# Interface variants of a nanobody against a Ras association domain-containing protein

Target, from Obtectomera (possibly a single domain of the protein): MIVRVWCESGAGWAPTHVPVTPHTSCRDVLDCCREPGDEPCLLFSVHPTHGVHVLRDTELPLEVASALGPEVQFVLKYIDGEYK

Starting nanobody: EVQLVESGGGLVQPGGSLRLSCAASRFSDNVQLMYWVRQAPGKGLEWVSEIQLKDGGTKYPDSVKGRFTISRDNAKNTLYLQMNSLRPEDTAVYYCAALEIPNLPNPPEGIKSYRGQGTLVTVSS

Backbone model:
Amino acid sequence: MIVRVWCESGAGWAPTHVPVTPHTSCRDVLDCCREPGDEPCLLFSVHPTHGVHVLRDTELPLEVASALGPEVQFVLKYIDGEYK
Amino acid sequence: EVQLVESGGGLVQPGGSLRLSCAASRFSDNVQLMYWVRQAPGKGLEWVSEIQLKDGGTKYPDSVKGRFTISRDNAKNTLYLQMNSLRPEDTAVYYCAALEIPNLPNPPEGIKSYRGQGTLVTVSS
Repeated sequence: MIVRVWCESGAGWAPTHVPVTPHTSCRDVLDCCREPGDEPCLLFSVHPTHGVHVLRDTELPLEVASALGPEVQFVLKYIDGEYK
Repeated sequence: EVQLVESGGGLVQPGGSLRLSCAASRFSDNVQLMYWVRQAPGKGLEWVSEIQLKDGGTKYPDSVKGRFTISRDNAKNTLYLQMNSLRPEDTAVYYCAALEIPNLPNPPEGIKSYRGQGTLVTVSS
């Protein structure tokens, strides 16, 4: 099974296609997709009618995709510190 | 642009409660999700709650479910995190955050994230 993740990077947004099993976690997907380093990032599900959700490390991307259907997008976003 | 300022952190004993506040400079129609994350000393960010602005839906990880409650006051542009039955492992800097999606992206261009400076919560005897 393949899930597509839109990954933020220094060059903008690009899709990464991640092979997954029913036991693959969102932490596994996040770790597969992130750039090397310690910059904090989160994985989100984005859906036109179900909205946007943070995906917990323990959630299973195949279950999320099954529940939300084919319009769901997975997005990896770095959480930059805009704390001024 | 959205600015977020957290408050309400402090020192509390185990079993105690705190209510964090997050003042937002404005809510645009494109802010779809607000959430809290925390960072314990020497650890990465952990998501601890979210609220959908469209329908008010909330979610929590198992580590805080039943103890933490996220809520929002639309009239005051304020997000809250009620934290009950606090434990030493809840000690962290807590950040309020927002995700702005101006259009339904394909690809997800125009997504903006905002995070405040954080407020420290220490749970200790």

The site covered several target strands and adjoining loops. The binder's CDR1 lay against hydrophobic target residues L42, F44, V52 and V54, CDR2 hydrogen-bonded to the strand around H53, and CDR3 stretched from V46 and P48 past W6 and W13 to K77. Numbering is sequential along each chain, not by an antibody scheme. All structures and outcomes were computed rather than measured, and real binding may differ.

## CDR3, CDR1 and the hydrophobic face

With P108L, E109R and I111M included in CDR3, the binder was predicted to outbind the starting design. L108 kept proline's contacts with target W6 and W13, while M111 added W13 to isoleucine's contacts with target V75 and K77. E109 had only grazed W13, and R109 had no stable partner. Elsewhere, binder D62 lost its salt bridge to target R56. Fuller coverage of the tryptophans may have helped, though this variant isolated no single swap. All three were carried forward in the running best.

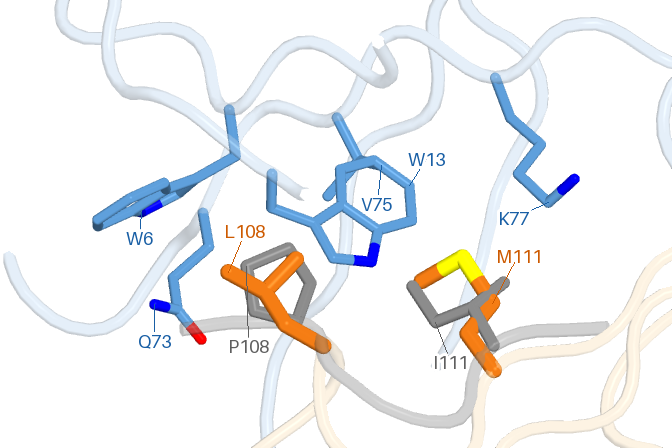
P108L and I111M beside target W6, W13, V75 and K77, with old side chains gray, new ones orange and target residues blue. The close-ups each come from a single predicted structure, whose polar contacts are dashed; a bond that most other predictions lack is treated as absent in the text.

The affinity of the L33Y, P105G and Y114F variant was estimated to be far lower than that of the running best. It could not be placed reliably on the target. Previously, L33 had rested against target F44, V52 and H53, P105 had met target P48, and Y114 had brushed target E82. Tyrosine may have crowded the hydrophobic patch, or glycine loosened CDR3.

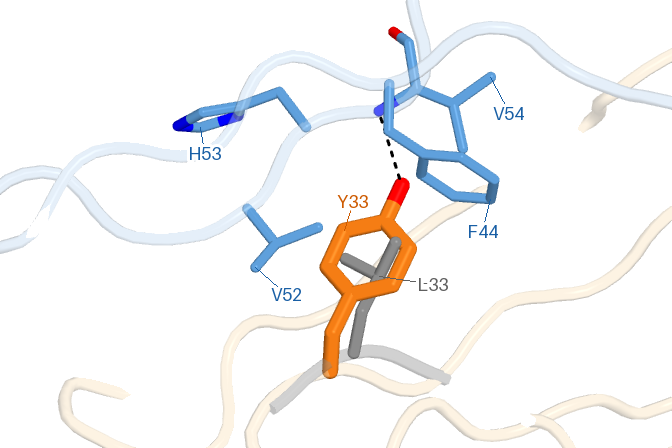
L33Y beside target F44, V52, H53 and V54.

Were the binder to take on L108P, the predicted result would be a loss of binding. Both residues contacted target W6 and W13, and the proline backbone even added a hydrogen bond to W13, while binder P105 lost touch with target P48. Leucine was retained; its larger, more flexible side chain probably fitted the aromatic rings better.

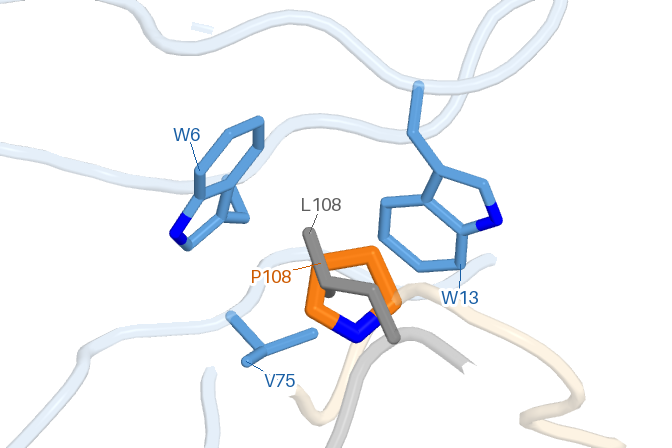
L108P beside target W6, W13 and V75.

## The H53 strand and the K77 surface

With Q52R, K59L and I101R included, the binder was expected to underperform the running best by a wide margin. No dependable complex emerged. Q52 had hydrogen-bonded to target H53 and the V52 backbone, K59 had leaned on H53, and I101 had covered target V46. Long, charged arginines plausibly suited neither the close polar fit nor the hydrophobic contact, but the swaps could not be separated.

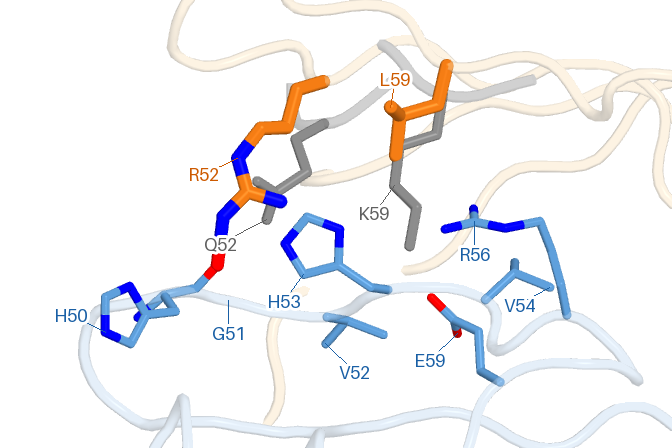
Q52R and K59L beside target V52, H53, V54, R56 and E59.

For the variant combining L33F, Y35W and M111E, estimated affinity fell far below that of the running best. Its binding geometry was uncertain. In CDR1, L33 and Y35 had shared target F44, while M111 had lain across target W13, V75 and K77. Larger rings may have overfilled the first patch, and a carboxylate may have been costly to bury in the second.

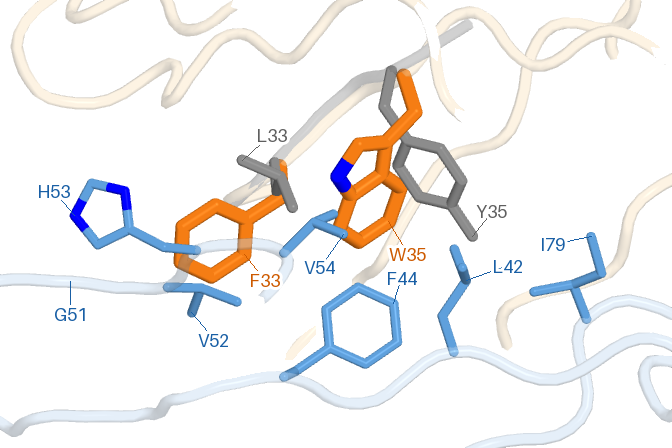
Y35W and L33F, laid onto the earlier design's pose, beside target L42, F44, V52 and V54.

Taking on M111I alone was predicted to cause a large loss of binding. Methionine had spanned target W13, V75 and K77, whereas the isoleucine variant had no trustworthy placement. An unbranched chain may have fitted more easily in this version of the loop. However, the starting design had engaged the target with I111, and the contacts did not explain so large a drop.

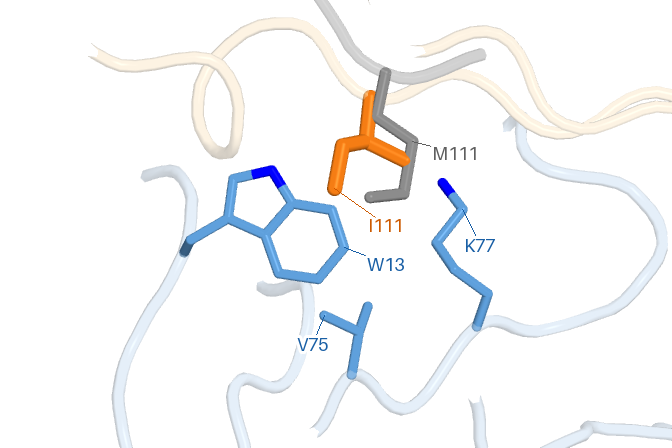
M111I beside target W13, V75 and K77.

As long as it carried Q52S, the binder was expected to underperform the running best. Serine scarcely reached target H53 and lost glutamine's hydrogen bonds to that residue and the V52 backbone. It was probably too short to bridge the gap. New hydrogen bonds from binder K54 and K59 to the target backbone apparently did not compensate.

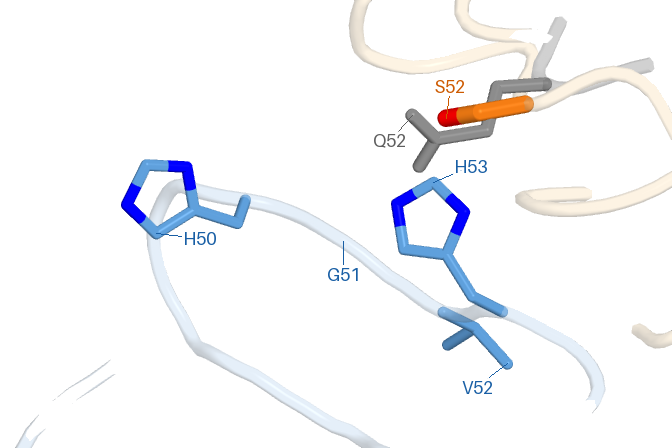
Q52S beside target H50, G51, V52 and H53.

The L108F, M111I and S113V variant's affinity was estimated to be much lower than that of the running best. Its position on the target was unresolved. L108 had sat against target W6 and W13, and M111 and S113 had both touched target K77. Because M111I alone had already caused a large predicted loss in this background, little could be inferred about the other swaps.

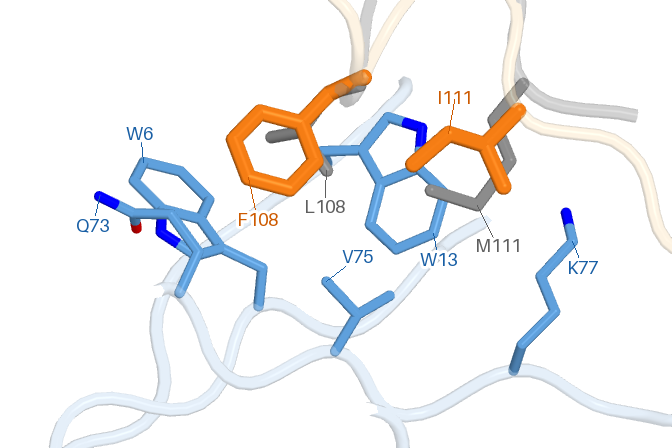
L108F and M111I beside target W6, W13, V75 and K77.

Were the binder to adopt M111K, the modelled result would be a large loss of binding. No reliable arrangement replaced methionine's contacts with target W13, V75 and K77. Lysine is also long and unbranched, but its charge was probably unwelcome on a largely nonpolar surface beside another lysine.

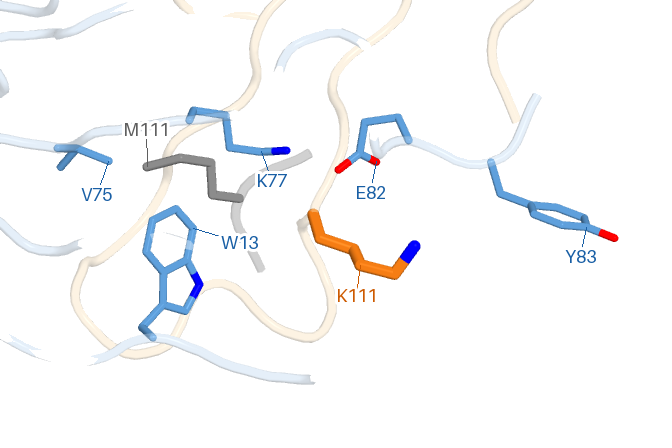
M111K, laid onto the earlier design's pose, beside target W13, V75, K77 and E82.

With S113D included, the binder was predicted to fall far short of the running best. Aspartate kept serine's contact with target K77 and formed a salt bridge to it. In CDR2, however, Q52 and K59 lost their hold on target H53, and K59 came close to the like-charged target R56. Those changes, or the cost of stripping water from the carboxylate, may have outweighed the ion pair.

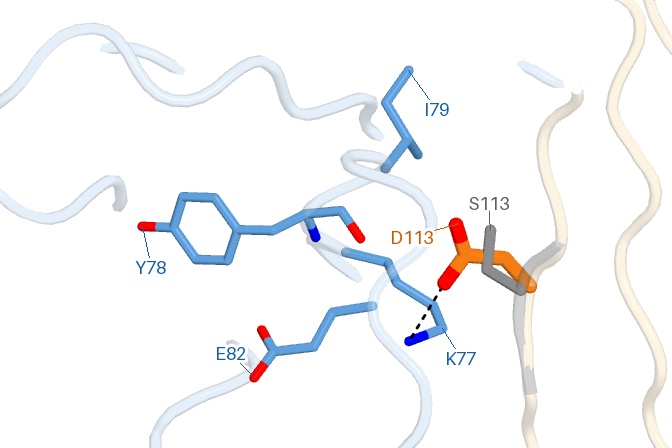
S113D beside target K77, Y78, I79 and E82.

## The P48 loop and the neighbouring strands

The P105R variant's affinity was estimated to be higher than that of the running best. In CDR3, arginine preserved proline's contact with target P48 and added a salt bridge to target E71, with no contact changes elsewhere. Its aliphatic stem probably substituted for the proline ring while its charged tip reached the acidic loop residue. This variant became the running best.

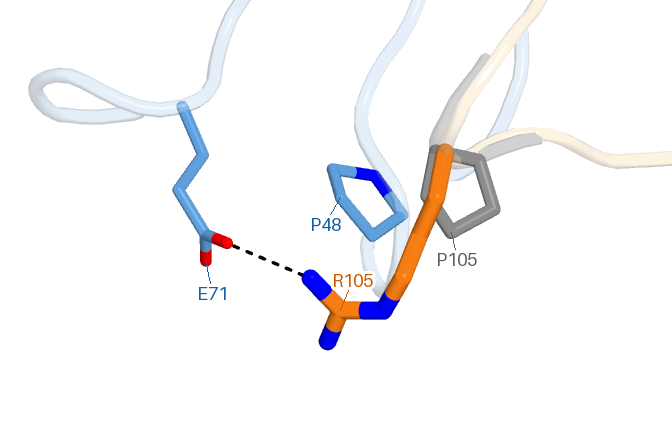
P105R beside target P48 and E71.

Were this R105-bearing binder to take on M111I, the predicted result would be essentially unchanged binding. Isoleucine kept target W13 and K77 but lost V75, which binder L108 now touched. Given the same swap's earlier cost, the added anchor at R105 may have made the loop more tolerant. M111 was retained.

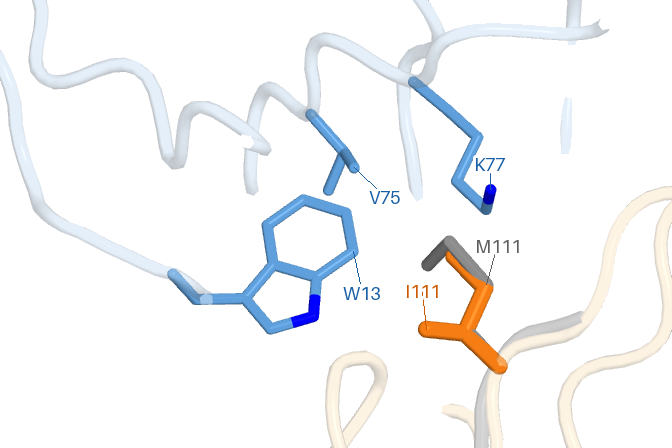
M111I beside target W13, V75 and K77.

With S113H included, the binder was expected to track the running best closely. Histidine lay against target I79, whereas serine had touched target K77. This appeared to be an even exchange, suggesting room for a larger, mostly neutral side chain. Serine was kept.

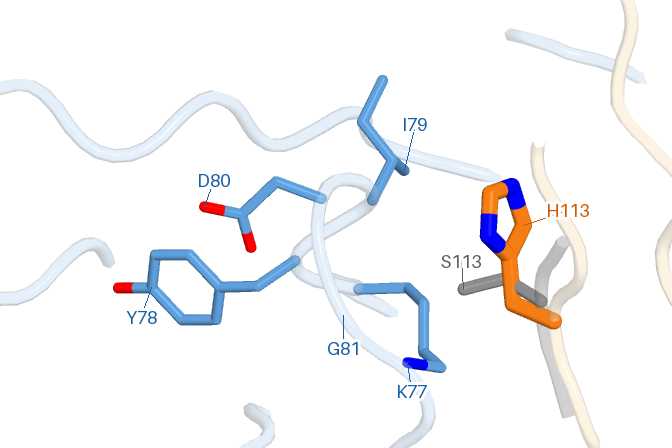
S113H beside target K77, Y78, I79 and D80.

The Q52H variant's estimated affinity was lower than that of the running best. Histidine reproduced glutamine's hydrogen bonds to target H53 and the V52 backbone, although binder K59 lost contact with H53. The contacts explained little here; the rigid ring may have made the same bonds with poorer geometry.

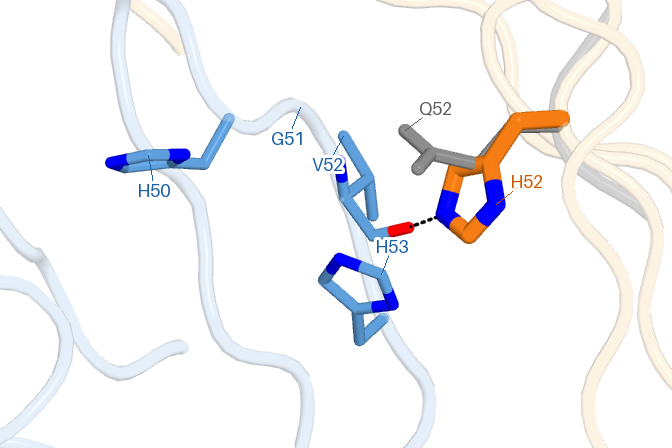
Q52H beside target H50, G51, V52 and H53.

Adopting S113R was predicted to bring a large loss of binding. Serine had touched only target K77, whereas arginine also reached target I79 and D80 and hydrogen-bonded to the backbone of Y78 and I79. These additions did not account for the outcome. Positive charge near K77, or the partial burial of that charge, may have cost more than they returned.

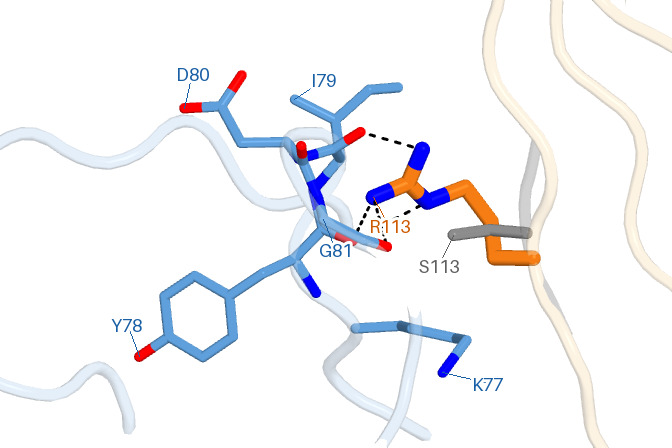
S113R beside target K77, Y78, I79 and D80.

As long as P107V was included, the binder was expected to underperform the running best. Valine kept proline's contacts with target V46 and Q73 and added W6 and V75. Meanwhile, binder M111 parted from target K77, and binder K59 from target H53. Proline's constrained backbone may have held CDR3 in a shape that served the wider interface, and it was retained.

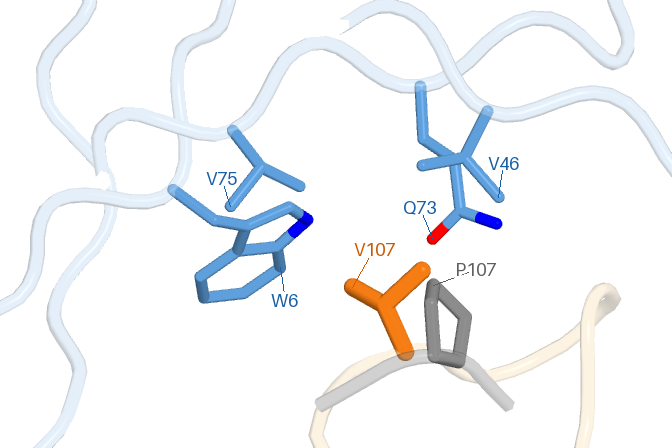
P107V beside target W6, V46, Q73 and V75.

## The interface as a whole

The best design overall carried P105R, P108L, E109R and I111M, and was predicted to bind far better than the starting nanobody.

Its sequence: EVQLVESGGGLVQPGGSLRLSCAASRFSDNVQLMYWVRQAPGKGLEWVSEIQLKDGGTKYPDSVKGRFTISRDNAKNTLYLQMNSLRPEDTAVYYCAALEIPNLRNPLRGMKSYRGQGTLVTVSS

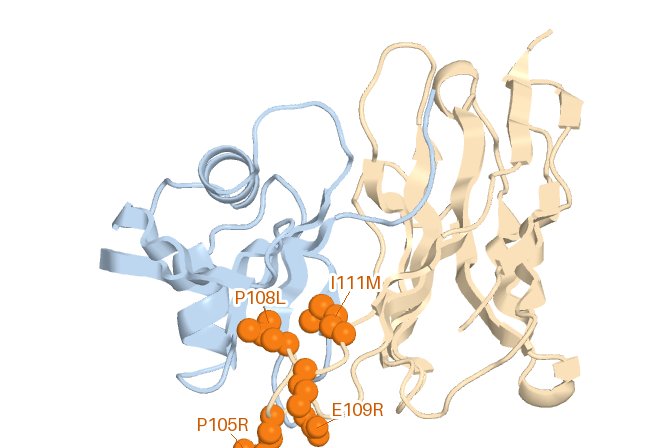
The whole final complex, with the target pale blue, the binder pale orange and side chains that differ from the start as orange spheres.

The predictions favored a binder that covered the target's hydrophobic strands and placed polar groups precisely around them. In CDR3, this meant leucine at 108 against target W6 and W13, methionine at 111 across target W13, V75 and K77, proline at 107, and arginine at 105 within reach of target E71. Isoleucine at 111 matched methionine only alongside R105, and the contribution of R109 was never isolated.

In CDR2, glutamine at 52 was preferred to serine or histidine, and it joined binder E50 in hydrogen-bonding to the target's V52–V54 strand. Binder L33, Y35 and L99 covered target F44, and binder I101 covered target V46. Bulkier or charged replacements at 33, 35 and 101 fared poorly, though only in combinations that left the cause uncertain.

The predictions argued against charge at binder position 111 and against either charge at 113, where serine or histidine sufficed. Extra contacts alone were a poor guide, since several variants gained packing, hydrogen bonds or a salt bridge and still lost predicted affinity.